# Designing a minibinder against CyaY

The target is the iron-sulfur cluster assembly protein CyaY from Gammaproteobacteria: MTDSEFHQQVDELLISFEEIIDNSDVELDYENSNSILTLYCRDGSQIIMNKQAPLHQLWVATKANGHHFAFINDAWIDNRTQQELSQVLTEAVKNQGGENVSF

The starting design is a 70-residue minibinder: QSAEELFEEALKEYNDWLRQQGYKTINPYADGDWDDDTWKAYKQFMIIFKEALRANMGASRRRRRRRKRQ

Co-folded model of the target and the binder:
């Protein structure tokens, strides 16, 4: 993966998450500022996603954990837990916001 | 002037402040589960970093805000 491919893939990914939220009725506000996507959850907590471009990683901080996702075999995989990003984000939004939305 | 340079500068400044207050510093590069104190510190740090990005690199922003009923 080149640096340019990394940036494009992550930027498209974050937009897709925003679109999923926009097309839903869930109580989940977000802000994307300079490719940092913050979800504002109903319990007052946040989920924060930012790029670490030198590592080709997307970092995701939930209430419970900090995650470092790398793009492996066409999926964003947490290098510690082997969990897929879609699963982690879906569960975090459910746990922190009580909303059922699949990413 | 890159986002990565701003991240590292903000992280150093925030950790310097934590150390001065007698608190544990954070290492967002570390593997493992984050305890509650680490998560709270990272959230505060990310607010600072977002402001540094906005101030130094201009803003690109998309947002959703729930409106109150009319």
């Amino acid at each position: 993966m080149t640096d340019s491919e990394f940036h494009q893939q992550v930027d498209e990914l974050l937009i897709s998450f925003e679109e999923i939220i926009d097309n839903s009725d869930v109580e989940l506000d977000y802000e994307n500022s300079n490719s940092i996507l913050t979800l504002y959850c109903r319990d007052g907590s946040q989920i924060i996603m930012n790029k670490q471009a030198p590592l080709h990683q997307l970092w995701v901080a939930t209430k419970a954990n900090g995650h470092h996702f790398a793009f492996i075999n066409d999926a964003w995989i947490d290098n510690r837990t082997q969990q897929e990003l879609s699963q982690v984000l879906t569960e975090a939004v459910k746990n922190q916001g009580g909303e059922n939305v699949s990413f | 002037q890159s986002a990565e340079e701003l991240f590292e500068e903000a992280l150093k400044e925030y950790n310097d402040w934590l150390r001065q207050q007698g608190y544990k510093t954070i290492n967002p590069y570390a593997d493992g589960d984050w305890d509650d104190d680490t998560w709270k510190a990272y959230k505060q740090f990310m607010i600072i970093f977002k402001e540094a990005l906005r101030a130094n690199m201009g803003a690109s922003r998309r947002r959703r805000r729930r409106r109150k009923r009319q």

The site spans a face of the target's β-sheet, its neighboring loops and part of a helix. The binder meets it with two helices, their connecting loop and an arginine-rich strand. All structures and binding outcomes here are computed, not measured. Each trial alters the running best, initially the starting design, and substituted residues are always the binder's.

## The aromatic side chains and the strand

Q: In which direction does Phe7→Tyr/Ala59→Gly push predicted binding?

A: Sharply downward. Phe7, in helix 1, lies against the target's Gln52 and Trp59, while loop residue Ala59 grazes the target's Asn34. The variant has no reliable pose. An added hydroxyl or a looser loop could be responsible.

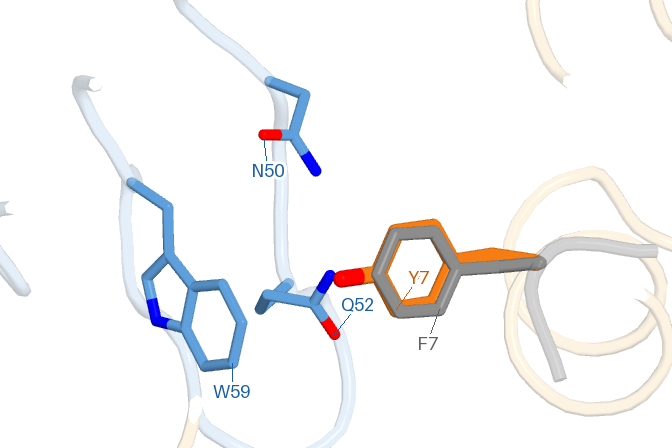
Phe7→Tyr beside the target's Asn50, Gln52 and Trp59, with the old side chain gray, the new one orange and target residues blue. Here and below, any dashes link polar atoms that lie close in one sampled model; only those that persist from model to model count as bonds in the text.

Q: How does Trp39→Ser/Arg66→Asp compare with the running best?

A: It probably underperforms, and its placement is uncertain. Trp39, in helix 2, covers the target's Thr62 and Lys63 and hydrogen-bonds to the Thr62 backbone. Serine cannot fill that space. Arg66 makes a backbone hydrogen bond to the target's Asp29, which a new aspartate might repel.

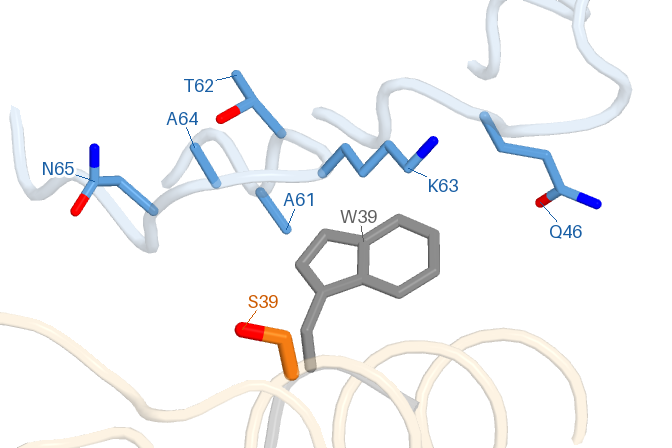
Trp39→Ser, overlaid on the earlier pose, near the target's Thr62 and Lys63.

Q: Consider Lys50→His/Arg61→Leu. Does it raise, lower or preserve predicted binding?

A: It lowers it, leaving no dependable pose. Lys50, in helix 2, rests on the target's Ile36 and hydrogen-bonds to its Thr38, a reach histidine may lack. In the strand, leucine cannot replace Arg61's salt bridge to the target's Glu31. Either could matter.

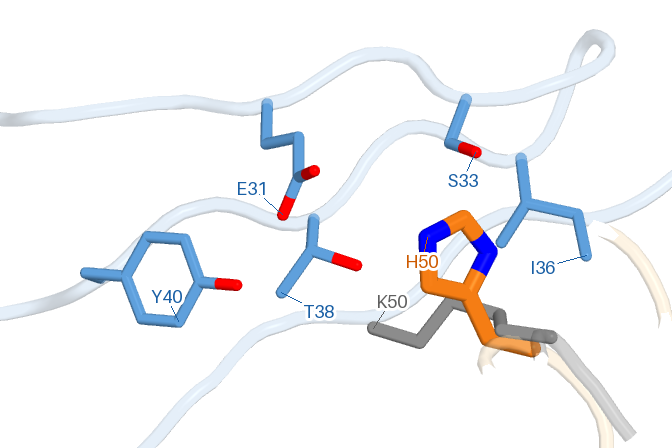
Lys50→His, overlaid on the earlier pose, near the target's Ile36 and Thr38.

Q: Should Asp33→Gly/Trp39→Ala be considered a gain-of-binding variant?

A: No, a large loss is predicted, with no clear docking position. Loop residue Asp33 forms a salt bridge with the target's Arg80. The pair removes both that charge and the ring that covers the target's Thr62 and Lys63.

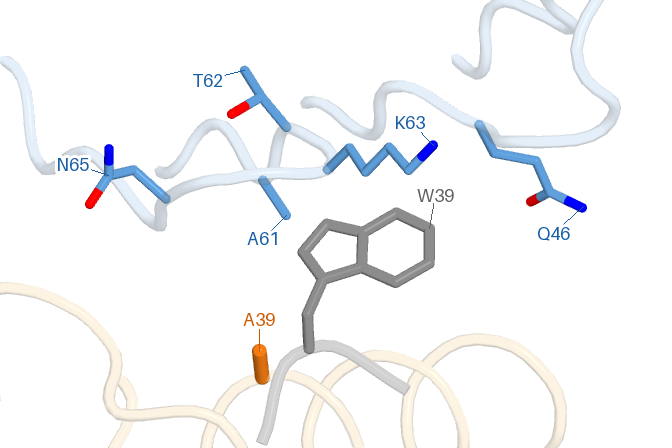
Trp39→Ala near the target's Thr62 and Lys63.

Q: Which way does Tyr42→Arg/Arg62→Glu move predicted binding?

A: Far downward, and the pose is unresolved. Tyr42, in helix 2, touches the target's Ala61 and hydrogen-bonds to its Asn50. Arg62, in the strand, lies along the target's Ile15 and Asn32 and forms a salt bridge with its Glu18. Glutamate would oppose that charge, though the two effects are entangled.

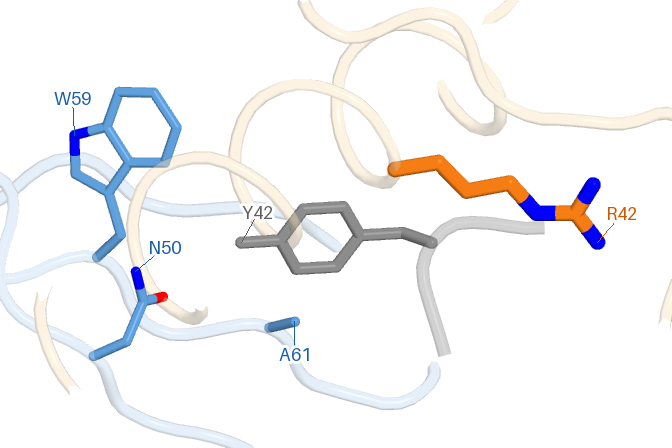
Tyr42→Arg, overlaid on the earlier pose, near the target's Asn50, Trp59 and Ala61.

Q: How does Trp34→Phe fare against the running best?

A: It probably falls short. Trp34, in the connecting loop, sits against the target's Gly66, and the variant cannot be placed confidently. Glycine leaves backbone exposed, which the broader tryptophan ring may cover better.

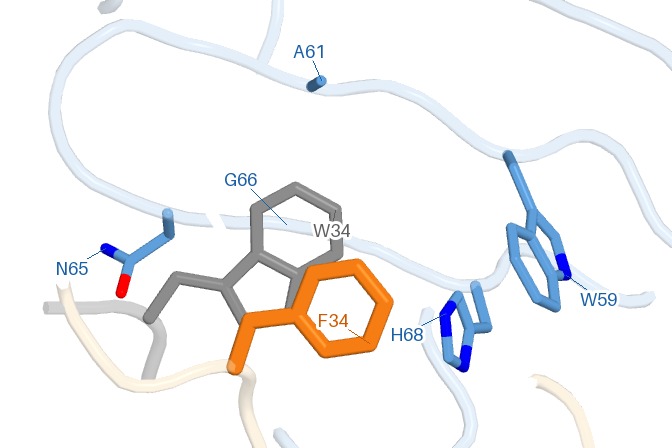
Trp34→Phe near the target's Ala61, Gly66 and His68.

## The helices against the sheet

Q: Consider Met46→Lys/Ala59→Asp. What happens to predicted binding?

A: It falls, and no trustworthy pose emerges. Met46, in helix 2, nestles against the target's Ile36, Ile48 and Asn50. Burying lysine's charge on this largely nonpolar patch is plausibly costly, though the new aspartate may contribute.

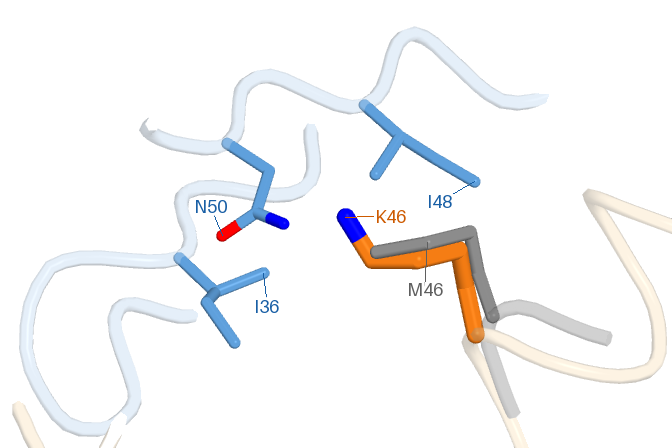
Met46→Lys near the target's Ile36, Ile48 and Asn50.

Q: Does Phe7→Leu count as a gain-of-binding variant?

A: No, it is predicted to lose binding, and its position is unclear. Leucine is still hydrophobic, so this lone substitution suggests that the target's Gln52 and Trp59 favor phenylalanine's size and flat shape.

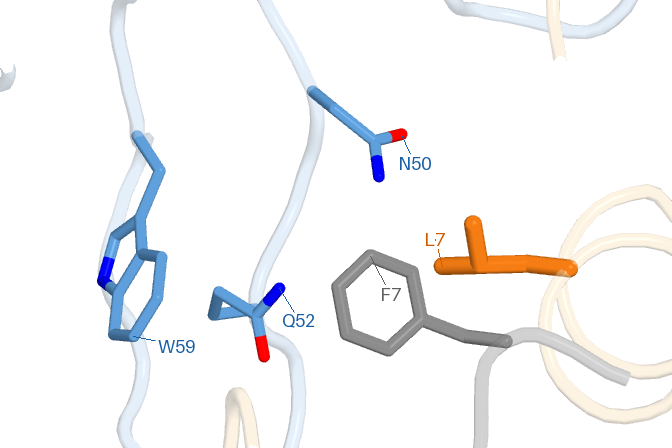
Phe7→Leu near the target's Gln52 and Trp59.

Q: In which direction does Trp39→Ala/Ser60→Thr push predicted binding?

A: Downward, without a settled pose. Loop residue Ser60 pairs with the target's Asn34 through backbone atoms, which threonine also has. That leaves the missing tryptophan as the likelier cause, although it is not isolated.

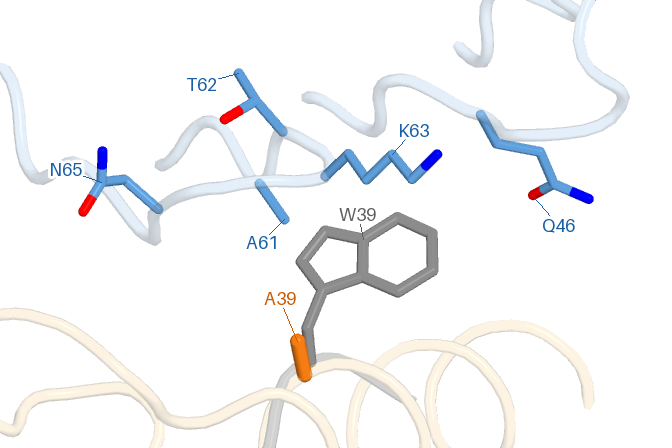
Trp39→Ala, overlaid on the earlier pose, near the target's Thr62 and Lys63.

Q: How does Tyr42→Gly/Lys43→Leu measure up to the running best?

A: It probably does worse, and its docking is uncertain. Glycine removes the side chain that meets the target's Asn50 and Ala61, and may weaken helix 2. Neighboring Lys43 only brushes the target's Gln46 and Ile48, so it has less contact to lose.

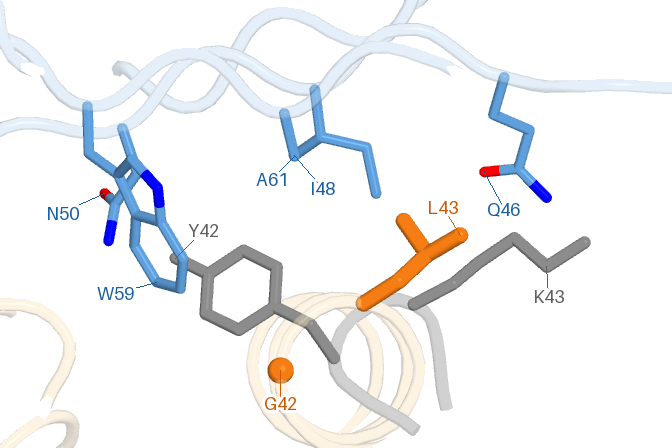
Tyr42→Gly/Lys43→Leu near the target's Gln46, Ile48, Asn50 and Ala61.

Q: Consider Trp39→Ser/Arg54→Lys. Does predicted binding rise, fall or hold?

A: It falls, with no convincing pose. Arg54, in helix 2, scarcely reaches the target's Asn34, and lysine keeps its charge. Suspicion again rests on shrinking Trp39, a feature shared by several weaker pairs.

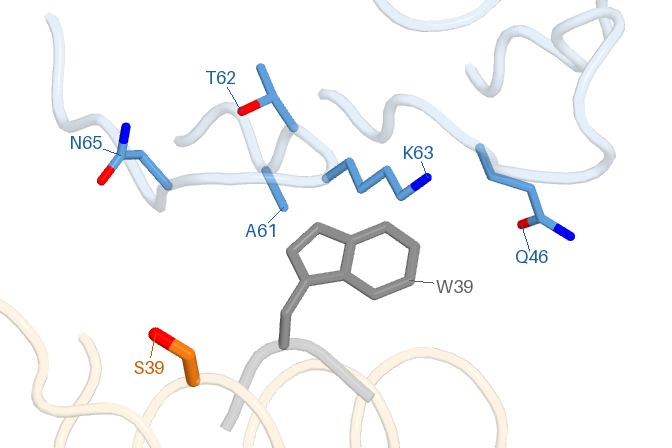
Trp39→Ser near the target's Thr62 and Lys63.

Q: Should Lys43→Gln be considered a gain-of-binding variant?

A: No, the predicted effect is about neutral. Like lysine, glutamine skims the target's Gln46 and Ile48, and it also grazes Ser45 there. The positive charge seems dispensable. The starting design remains the running best.

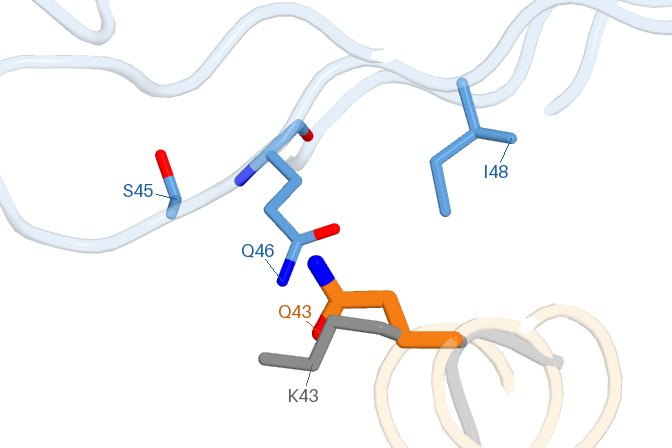
Lys43→Gln near the target's Ser45, Gln46 and Ile48.

## Helix 2 and the tail

Q: Which way does Leu53→Val/Arg61→Ser push predicted binding?

A: Upward. Leu53, in helix 2, contacts the target's Asn34 and Ile36, whereas valine keeps only Asn34. Ser61 gives up the salt bridge to the target's Glu31 and lightly touches its Asn32 and Ser33. Elsewhere, the binder's Trp34 gains a backbone hydrogen bond with the target's Ala64, while the binder's Met46 leaves Ile36. These contacts do not readily explain the gain. Both substitutions carry forward.

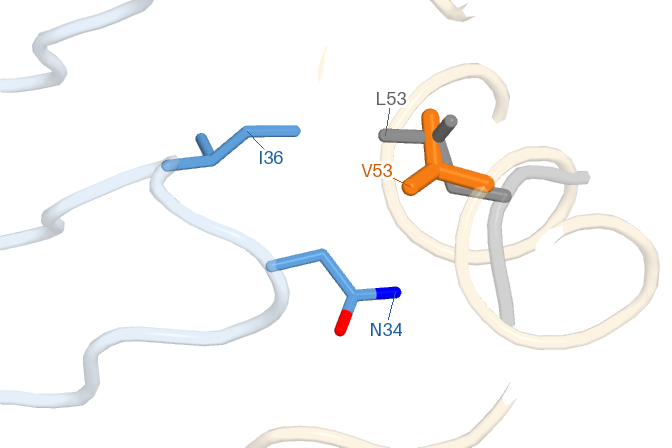
Leu53→Val near the target's Asn34 and Ile36.

Q: How does Tyr42→Arg compare with the new running best?

A: It probably underperforms by a wide margin, and has no reliable pose. Made alone, this substitution shows that position 42 matters in the predictions. Tyrosine's ring rests on the target's Ala61, a small nonpolar surface that likely suits a flexible, charged arginine poorly.

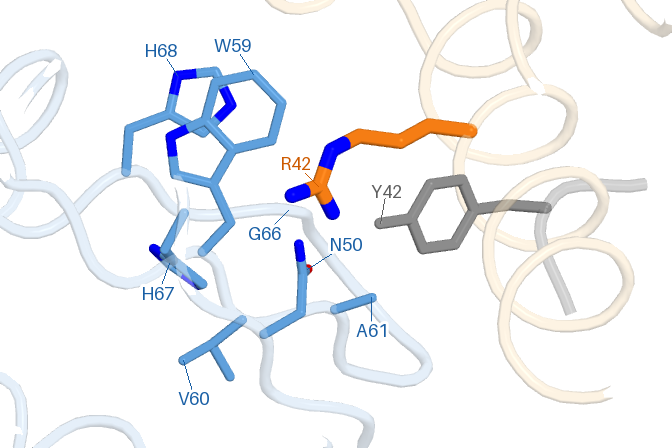
Tyr42→Arg near the target's Asn50, Trp59 and Ala61.

Q: Consider Lys50→Ser/Arg65→His. Does it raise, lower or preserve predicted binding?

A: It lowers it. Ser50 loses the hydrogen bond to the target's Thr38 and hardly reaches its Ile36. In the tail, Arg65 only grazes the target's Asp29, whereas histidine lies against its Tyr30 and pairs with that backbone. The pose shifts, and the binder's Trp34 loses its bond to the target's Ala64. The new tail contacts apparently fail to offset the losses.

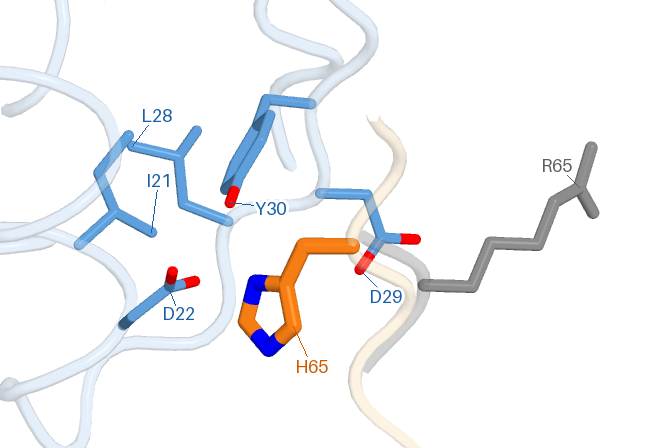
Arg65→His near the target's Asp29 and Tyr30.

## The connecting loop and its flanking helices

Q: Is Asp31→Met a gain-of-binding variant?

A: Yes, a large gain is predicted. Asp31, in the connecting loop, hydrogen-bonds to the target's His68 and touches its Arg80. Methionine instead lies over the target's Gly66 and His68. The binder's Tyr29 gains contact with the target's Leu55, and the binder's Trp39 with the target's Asn65 and Gly66, although the Asp33 salt bridge to the target's Arg80 disappears. Nonpolar coverage seems worth more here than those polar bonds. Met31 joins the running best.

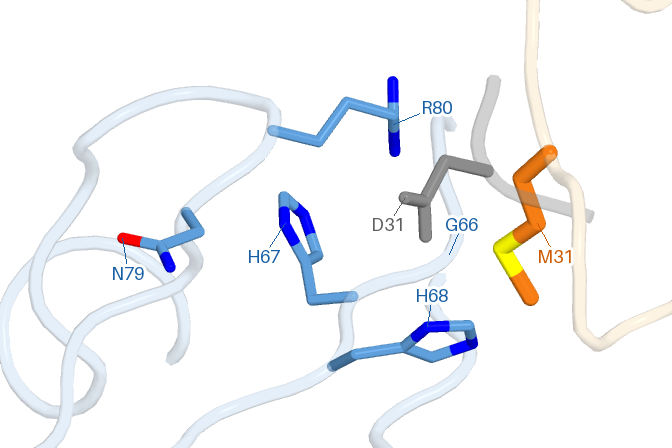
Asp31→Met near the target's Gly66, His68 and Arg80.

Q: In which direction does Ile47→Ala/Ala59→Val push predicted binding?

A: Steeply downward. Ile47, in helix 2, leans on the target's Gln46, while alanine makes no lasting contact. The binder's Lys50 also loses its hold on the target's Thr38 and Tyr40. Position 59 has no stable target contact before or after, so lost helix packing is the likelier explanation, though valine might disturb the loop.

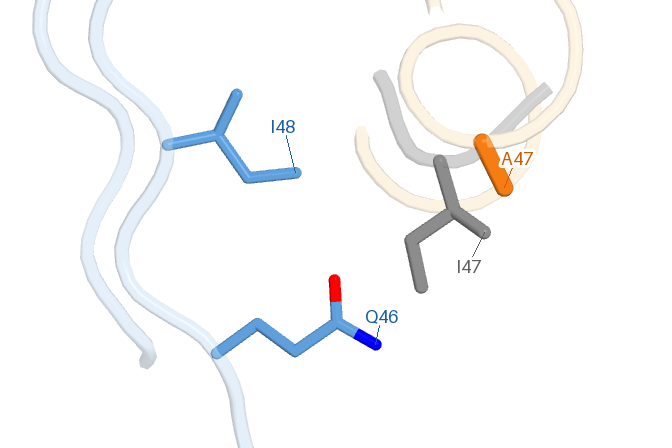
Ile47→Ala near the target's Gln46 and Ile48.

Q: How does Lys43→Tyr/Arg69→Leu fare against the running best?

A: It probably outperforms it. By now Lys43 touches the target's Lys63 and hydrogen-bonds to its backbone. Tyrosine spans the target's Thr62 and Lys63 and bonds to its Gln46 backbone instead. The binder's Met31 and Trp39 also gain contact with the target's Arg80. At the tail's end, Arg69 grazes the target's Glu27 and leucine holds no contact. Tyrosine is the more plausible contributor, but is not tested alone. Both substitutions are kept.

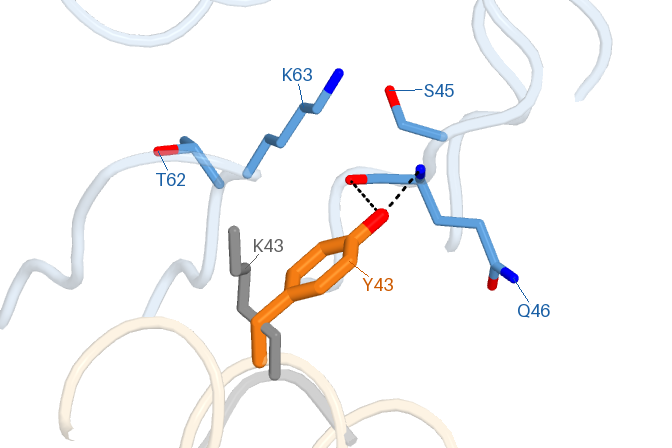
Lys43→Tyr near the target's Gln46, Thr62 and Lys63.

Q: Consider Phe7→Gln/Trp34→Phe. What happens to predicted binding?

A: It drops, and the running best stands. Gln7 trades packing on the target's Trp59 for hydrogen bonds to its Asn50 and Gln52, and the binder's Ser60 loses its backbone bond to the target's Asn34. Position 34 has no steady contact with either side chain. Losing the Phe7 ring may be costly, but Trp34→Phe also did worse alone earlier.

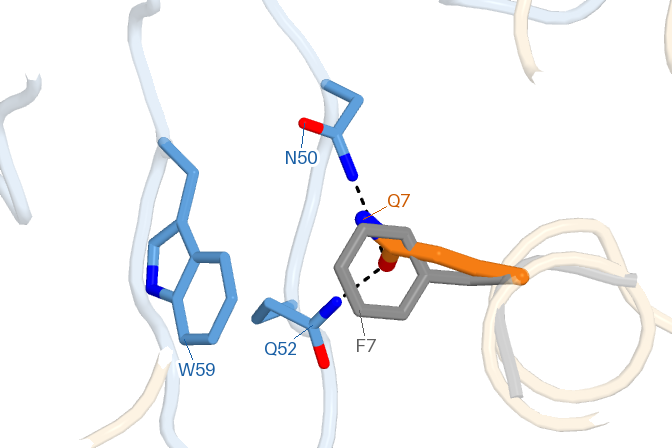
Phe7→Gln near the target's Asn50, Gln52 and Trp59.

## What CyaY wants from a binder

The best design carries Asp31→Met/Lys43→Tyr/Leu53→Val/Arg61→Ser/Arg69→Leu and is predicted to bind far better than the start, with a confidently modelled interface.

Its sequence is: QSAEELFEEALKEYNDWLRQQGYKTINPYAMGDWDDDTWKAYYQFMIIFKEAVRANMGASSRRRRRRKLQ

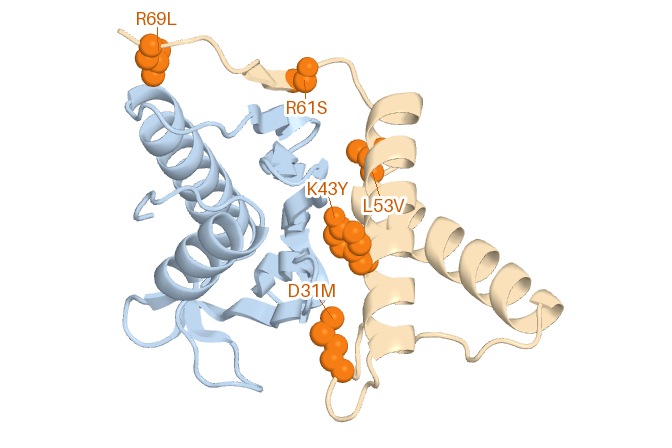
The final complex, with the target pale blue, the binder pale orange and side chains that differ from the start as orange spheres.

The predictions favor broad, uncharged side chains across the target's sheet and loops. The binder's Phe7 covers the target's Trp59, and its Tyr42 sits on the target's Ala61. Met31, the clearest single gain, joins Trp39 around the target's Gly66 and Arg80. With less direct evidence, the predictions favor tyrosine at binder position 43, nonpolar Met46 and Ile47 over the target's Ile48, and a long Lys50 reaching the target's Tyr40 and Gln46.

The modelled binder strand pairs with the target's backbone at Tyr30 and Asn32, while the binder's Arg62, Arg63 and Arg64 form salt bridges with the target's Glu18, Glu31 and Asp22, respectively. Binder position 61 can do without its arginine, at least when serine accompanies Val53.

The predictions disfavor leucine at binder position 7, phenylalanine at 34 and arginine at 42. Paired trials also caution against shrinking Trp39, Ile47 or Lys50, charging position 46, and reversing the tail's charge opposite the target's acidic residues.